# Fitting an antibody to a STAS domain

The binder covers a largely helical surface of a STAS domain-containing protein from Comamonadaceae, where hydrophobic side chains lie among polar and charged ones. All structures and binding effects here are computed estimates, untested by experiment.

Target sequence: MPITLPLPARLTRDEVVTWVRSVQPQFQQAKEHAEPIQVDASALKQFDSSALAALLAVRREAQQQGVVFAGVVGMSATLRSLADVYGIDELLDEGREKPSAGR

Starting antibody Fv: VH: QVQLVQSGAEVKKPGSSVKVSCKASGGIFRDLSIHWVRQAPGQGLEWMGGILILPDLPDYNQRFKGRVTITADESTSTAYMELSSLRSEDTAVYYCARDQFDLSSETLLEYWGQGTLVTVSS VL: DIVMTQTPLSLSVTPGQPASISCRSSQSLLTSGGRYRLHWYLQKPGQSPQLLIYFVSNRASGVPDRFSGSGSGTDFTLKISRVEAEDVGVYYCMQRTFGSTTFGQGTKLEIK

Structure prediction before any mutation:
Amino acid sequence: MPITLPLPARLTRDEVVTWVRSVQPQFQQAKEHAEPIQVDASALKQFDSSALAALLAVRREAQQQGVVFAGVVGMSATLRSLADVYGIDELLDEGREKPSAGR
Amino acid sequence: QVQLVQSGAEVKKPGSSVKVSCKASGGIFRDLSIHWVRQAPGQGLEWMGGILILPDLPDYNQRFKGRVTITADESTSTAYMELSSLRSEDTAVYYCARDQFDLSSETLLEYWGQGTLVTVSS
Amino acid sequence: DIVMTQTPLSLSVTPGQPASISCRSSQSLLTSGGRYRLHWYLQKPGQSPQLLIYFVSNRASGVPDRFSGSGSGTDFTLKISRVEAEDVGVYYCMQRTFGSTTFGQGTKLEIK
Repeated sequence: MPITLPLPARLTRDEVVTWVRSVQPQFQQAKEHAEPIQVDASALKQFDSSALAALLAVRREAQQQGVVFAGVVGMSATLRSLADVYGIDELLDEGREKPSAGR
Repeated sequence: QVQLVQSGAEVKKPGSSVKVSCKASGGIFRDLSIHWVRQAPGQGLEWMGGILILPDLPDYNQRFKGRVTITADESTSTAYMELSSLRSEDTAVYYCARDQFDLSSETLLEYWGQGTLVTVSS
Repeated sequence: DIVMTQTPLSLSVTPGQPASISCRSSQSLLTSGGRYRLHWYLQKPGQSPQLLIYFVSNRASGVPDRFSGSGSGTDFTLKISRVEAEDVGVYYCMQRTFGSTTFGQGTKLEIK
């Protein structure tokens, strides 16, 4: 089962550094237990393009730590559209395991 | 209205570097991306790279990786492209272009600068 | 790299007649959001390129409805229902992927 990092309701330029720092203990846990890391974007309501930076930062940290990045779930249509426009949609799917059925 | 104004034409010797600027006006600079596209005389368009301004995340064409550096200065709303180790084959018009993103429009490379001719000759 | 191949490379059209330009990609352009990342540009003589069509079929602001786009997967088409003198220039298809934004070779449209 992946370790899930929930995005906050607000993730703009003002919050991104704090949030990225706040998830660092989860990387240590994932590395210790050889578990994938996944981001859950379903709570995110208010954001700018720095939300993409946060997602890419998580992906980069996972790679540096040797932790599997299981991708991003729960992206709103707007966030997905932003990723499509910038051409980074495949990066957010990279290393993704098939999703559990949620049973 | 979004406008992109580029620095003027340059004549360079082989082996030197060139840095072209692209000043944006209109719209919010930090929520956009800027891309650089060149066109050699009589040839098609070639993407060199781009930058997502707010995350400060450059994206380079692998053909140019190591020779091209793309940066942005949010305080002056200006993007830069520097191409090093110039060769005669780098003679081209260099364009900057930017995306438009908001709830009503998700267009790619909708706004283009006027182009900057860089001539590389011995 | 995703290779974008246009045909024809040159097109000579009588005013008022239709024109069609094909673009083929070396791999699928489907995004995770369900759209195809294929866009069309026109560069008129002496001008910077201008956006015509984005995400296959959406006309950019100010683009006449005689321009239309279609396609899916790896095969895409730009059509001009009735060519006018102002349509002269070079048409490019483009796709954007992080690290691999590529243009087709261009199709030069001329008036007979």

HC and LC mark the binder's heavy and light chains, each numbered sequentially. Every trial modifies the current lead, initially the starting design, and is compared with it.

## 1. What does HC L54W/P55A/L57I with LC F98D do?

This variant is expected to be a weaker binder. Originally, the three CDR-H2 residues touch target R13, A53 and L56, while LC F98 lies against target I88 and L91. Aspartate probably suits that hydrophobic pair poorly, but the variant has no reliable pose, and no single swap can be blamed.

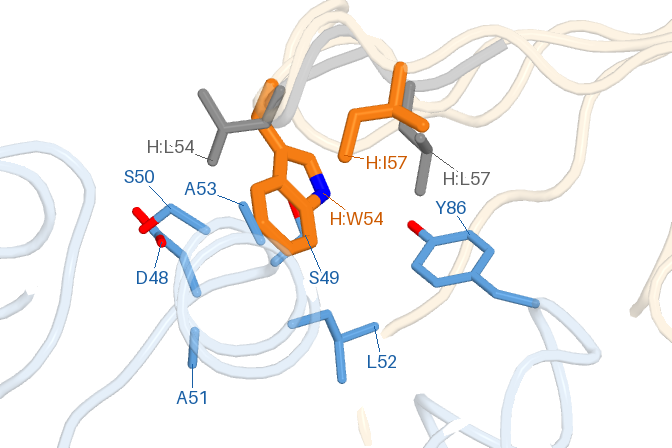
HC L54W/L57I is overlaid on the earlier pose near target S49, S50 and A53, with old side chains gray, new ones orange and target residues blue. In every panel, a dashed line is a polar contact in that particular model; the description keeps to bonds found in a majority of the models.

## 2. How does HC L54K/D99V fare?

The pair is expected to give a stronger binder and becomes the current lead. HC K54 replaces packing against target R13 with a nearby like charge, hardly an obvious benefit. HC V99 only grazes target V85 and Y86, though removing a charge there may help. HC F101 and L103 also gain packing on target S81 and L82, respectively.

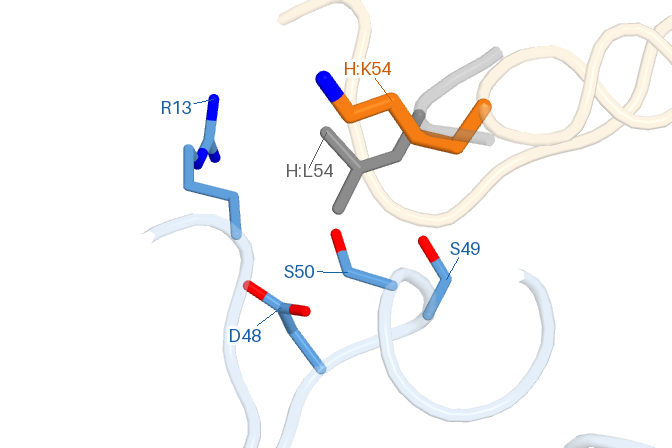
HC L54K is shown with target R13, D48, S49 and S50.

## 3. What follows from HC K54V?

Predicted binding is about the same, so the current lead stays. Valine removes the like charge near target R13 and rests against target S50, without evident benefit.

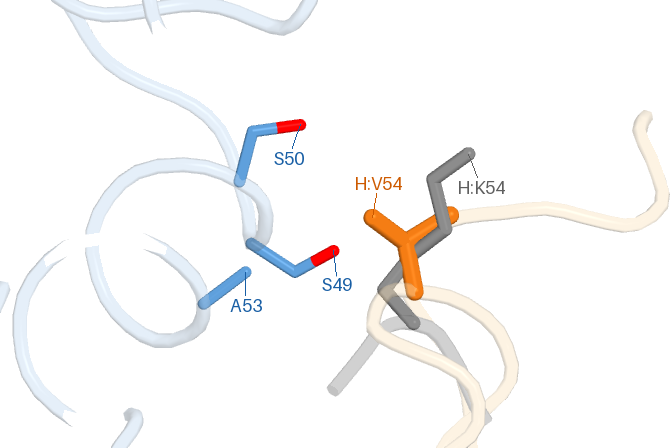
HC K54V appears beside target S49, S50 and A53.

## 4. What happens with HC D31V?

A weaker binder is expected. Despite sitting near acidic target D48, this CDR-H1 aspartate hydrogen-bonds to target S49 and, through backbone, Y86. Valine retains only packing, suggesting that the bonds outweigh the repulsion.

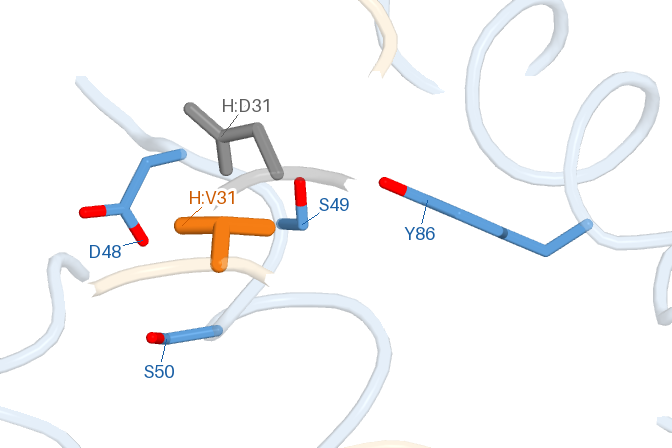
HC D31V is drawn with target D48, S49 and Y86.

## 5. How about HC L52H with LC S32W/R35Y/T97N?

This combination is expected to be a far weaker binder. In the current lead, HC L52 meets target Y86, LC S32 hydrogen-bonds to target R80 and D93, and LC R35 to target S81. Several contacts may suffer, but the variant cannot be placed confidently.

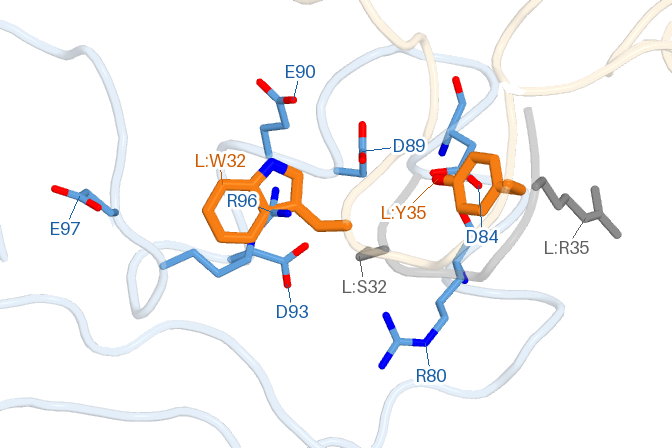
LC S32W/R35Y is overlaid on the earlier pose near target R80, D84 and D93.

## 6. Where does HC R30S/L32F lead?

Little change in binding is expected, and the pair is left behind. HC S30 sheds both repulsion and packing with target R13, while HC F32 loses a backbone hydrogen bond to target Y86. Gains and losses may cancel.

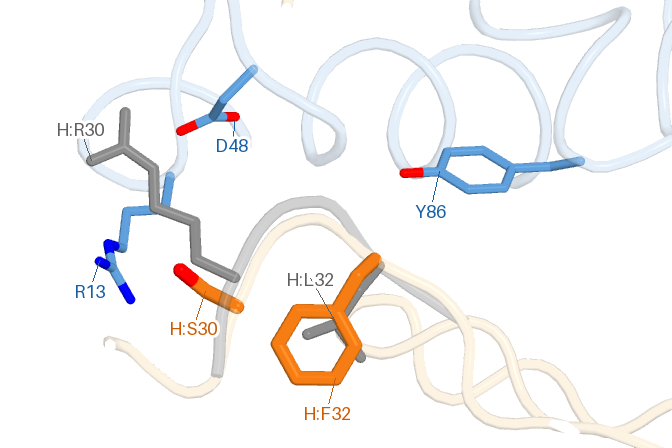
HC R30S/L32F is shown with target R13, D48 and Y86.

## 7. What does HC E106L change?

The variant is expected to be a comparable binder and is not kept. Leucine cannot make glutamate's hydrogen bond to target T78, so that CDR-H3 contact appears dispensable.

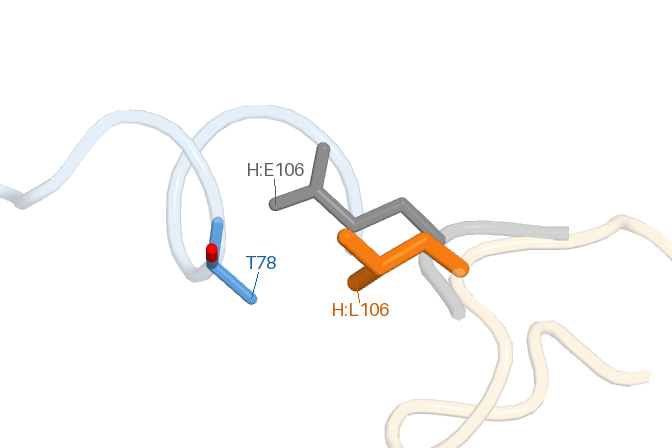
HC E106L appears beside target T78.

## 8. What comes of HC V99A/Q100R?

The expectation is a far weaker binder, with no dependable pose. Both original CDR-H3 residues only brush target Y86, so direct contacts explain little. A bulky charge or reduced hydrophobic support might disturb the loop.

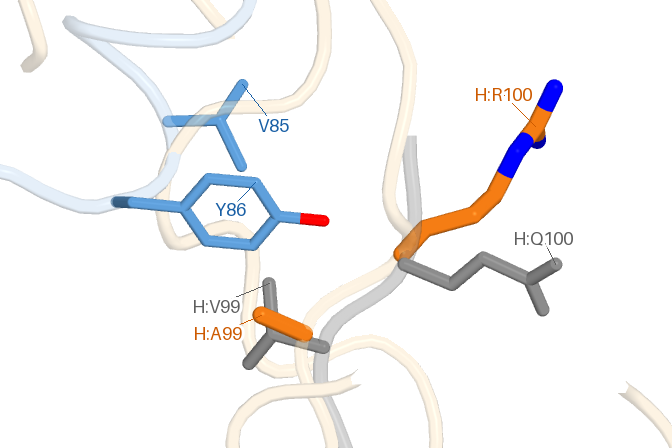
HC V99A/Q100R is overlaid on the earlier pose near target V85 and Y86.

## 9. How does HC R30D with LC F98L compare?

It is expected to be a weaker binder. HC D30 turns repulsion from target R13 into a salt bridge, and LC L98 preserves the backbone bond to target G87 and packing on L91. These contacts do not explain the decline, though leucine may fill the space less well than phenylalanine.

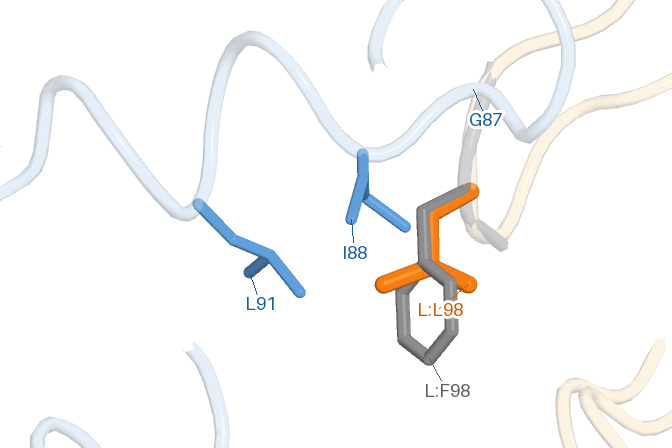
LC F98L is drawn with target G87, I88 and L91.

## 10. What is the effect of HC P55W?

Tryptophan here is expected to make a weaker binder. The CDR-H2 proline touches target A53 and L56, and the larger ring also reaches target L52, Y86 and I88. However, HC D31 loses its backbone bond to target Y86, suggesting that the bulk displaces neighbors.

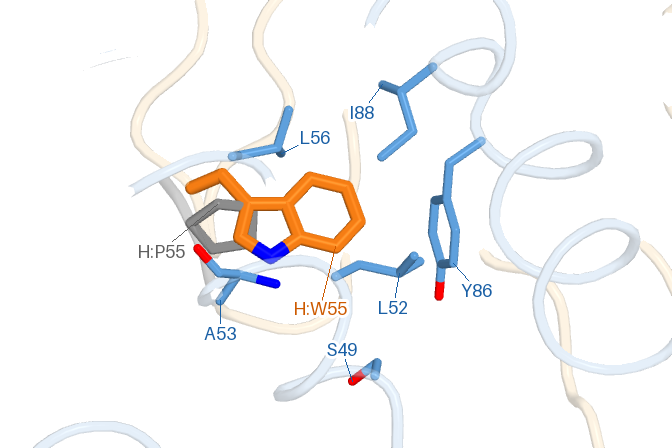
HC P55W is shown among target L52, A53, L56, Y86 and I88.

## 11. What does HC K54V/P58I do?

A stronger binder is expected, and it becomes the current lead. HC V54 removes the charge near target R13 and skims target S50 and A53. HC position 58 makes no lasting target contact before or after. Since HC K54V alone is neutral, HC P58I appears to matter, perhaps by reshaping CDR-H2.

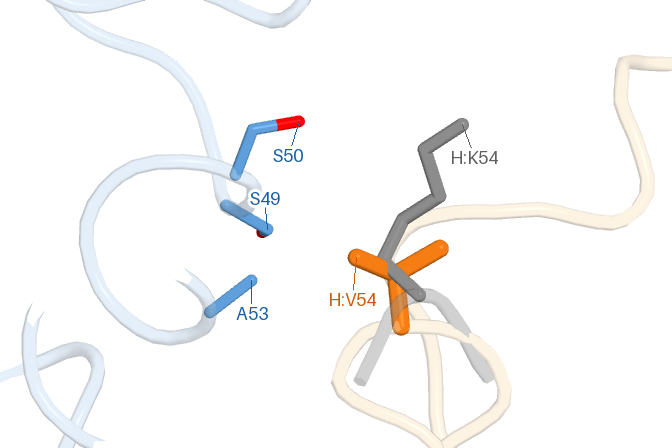
HC K54V is drawn beside target S49, S50 and A53.

## 12. How does HC L52F with LC R35Y/F55L/G99P fare?

This set is expected to be a far weaker binder. It alters HC L52 against target Y86, LC R35 at target S81, and LC F55 against target D84 and V85. Proline may also constrain CDR-L3. Without a trustworthy pose, the cause stays open.

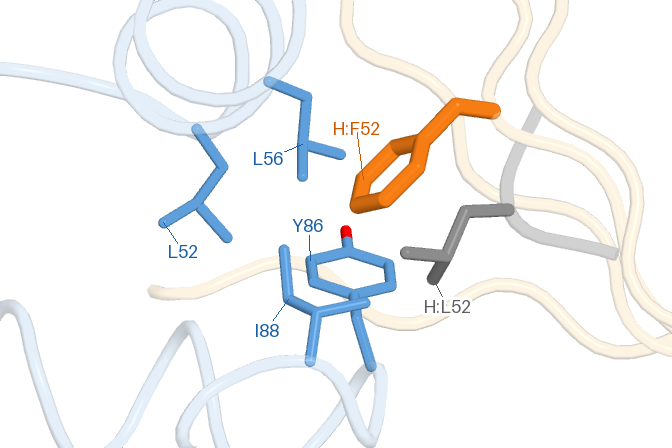
HC L52F appears with target L52, L56, Y86 and I88.

## 13. What happens with HC P55A alone?

Alanine is expected to give a stronger binder and joins the current lead. It keeps contact with target A53 while giving up L56. HC V54 now settles against target S49 and A53, and HC F101 gains a backbone bond to target Y86. A small residue may let the loops seat better.

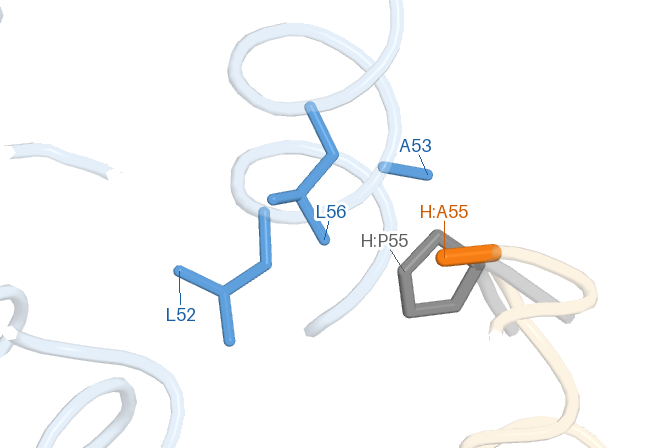
HC P55A is shown with target L52, A53 and L56.

## 14. What about HC S33A with LC R35S?

Expected binding is essentially unchanged, and neither swap is kept. HC A33 still lies against target Y86. LC S35 gives up arginine's hydrogen bond to target S81 and salt bridge to D84, so these seem nonessential in this pairing.

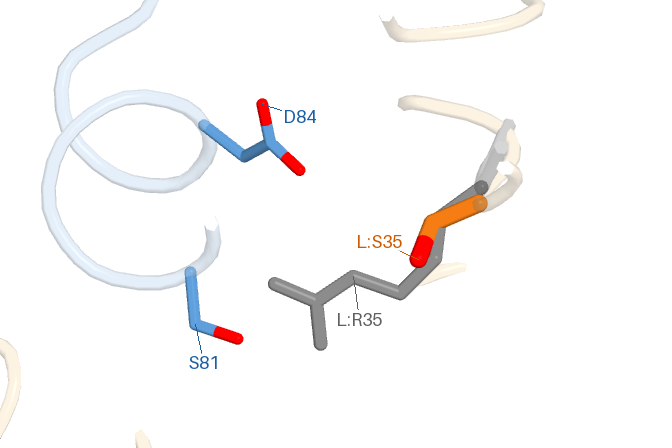
LC R35S appears beside target S81 and D84.

## 15. How does HC S33M/Q100A/L108V with LC T97K compare?

This variant is expected to be a stronger binder and becomes the current lead. In CDR-L3, LC K97 turns a glancing contact with target E90 into a salt bridge. HC M33 and V108 maintain packing on target Y86 and V85, respectively, while HC A100 loses a faint touch on Y86. The charge pairing plausibly helps, but no swap is isolated.

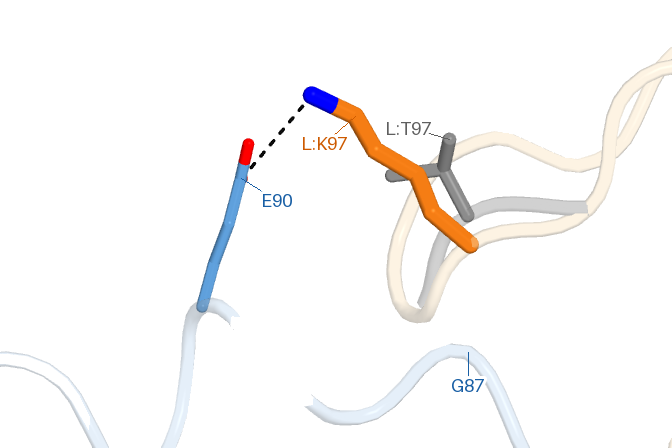
LC T97K is drawn with target G87 and E90.

## 16. What comes of HC V54Q/V108Y with LC S32W/F98H?

Together they are expected to yield a weaker binder. LC W32 spreads toward target R96, E97 and K98 but loses serine's side-chain hydrogen bonds to target D89 and D93. LC R37 also loses its salt bridge to target E90, while the other swapped positions keep similar contacts. Broader packing may not repay the lost polar bonds.

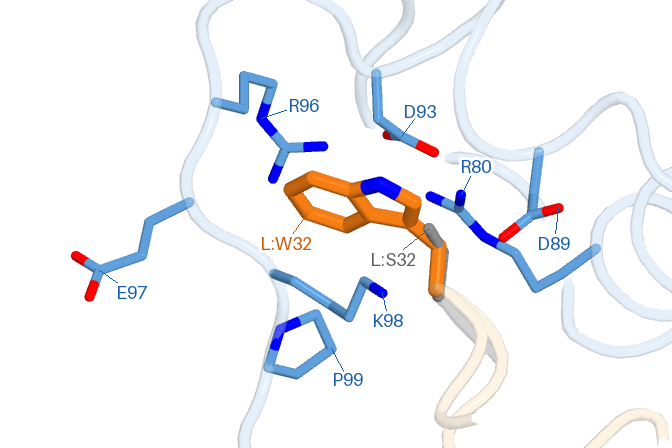
LC S32W is shown with target D89, D93, R96, E97 and K98.

## 17. What does HC V54Y/A55W change?

A far weaker binder is expected. Both rings still touch target A53, and HC W55 reaches target A57, but HC position 54 loses target S49 and LC R37 loses its bridge to target E90. As in trial 10, bulk in CDR-H2 may shift the fit.

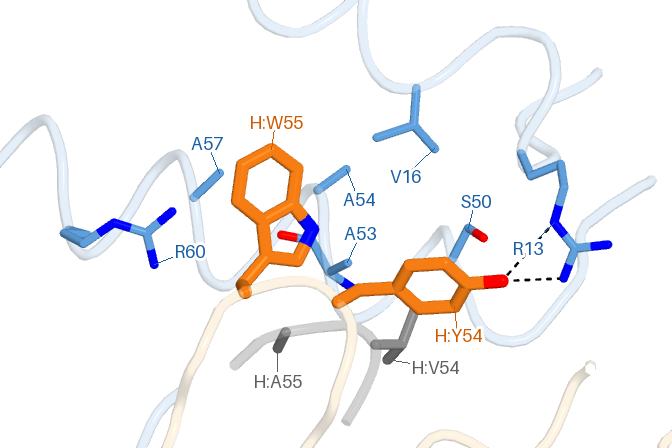
HC V54Y/A55W appears with target S50, A53 and A57.

## 18. What is the effect of LC G33K?

The result is expected to be neither a stronger nor a weaker binder, so the current lead stands. This CDR-L1 lysine adds packing on target R80, perhaps offset as LC T31 loses its hydrogen bond to target D84 and LC S32 its packing on target D89.

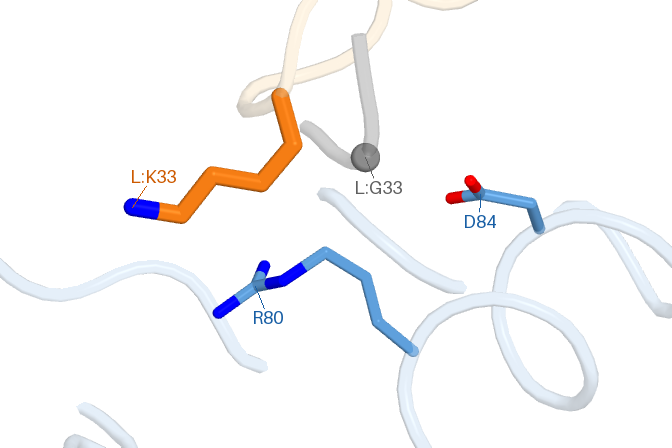
LC G33K is drawn beside target R80 and D84.

## The resulting design

The best design comes from trial 15 and is expected to be a far stronger binder than the start. It carries HC S33M/L54V/P55A/P58I/D99V/Q100A/L108V and LC T97K.

Its sequence: VH: QVQLVQSGAEVKKPGSSVKVSCKASGGIFRDLMIHWVRQAPGQGLEWMGGILIVADLIDYNQRFKGRVTITADESTSTAYMELSSLRSEDTAVYYCARVAFDLSSETVLEYWGQGTLVTVSS VL: DIVMTQTPLSLSVTPGQPASISCRSSQSLLTSGGRYRLHWYLQKPGQSPQLLIYFVSNRASGVPDRFSGSGSGTDFTLKISRVEAEDVGVYYCMQRKFGSTTFGQGTKLEIK

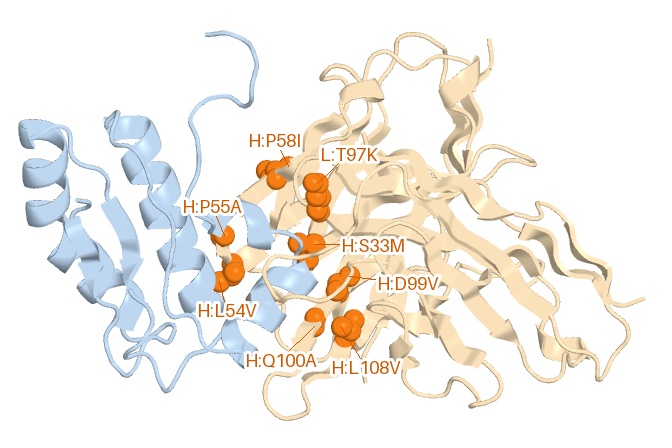
The whole final complex shows the target in pale blue, the binder in pale orange and side chains differing from the start as orange spheres.

## What this target wants

The predictions favor hydrophobic cover for target L82, V85 and Y86, supplied by HC M33, L52, F101, L103 and V108 and LC F55. Aromatic LC F98 covers target L91, and every variant replacing it fares worse, though always alongside other swaps.

Near target A53, they favor compact residues, especially alanine at HC 55, with valine beside it. HC I58 and V99 also belong to favored combinations despite little direct contact.

Among polar contacts, the models favor keeping HC D31 bonded to target S49, small polar LC S32 at target D89 and D93, and positive LC R37 and K97 facing target E90. They argue against tryptophan at HC 55 and, less directly, at LC 32, where added contact comes with the loss of existing polar bonds.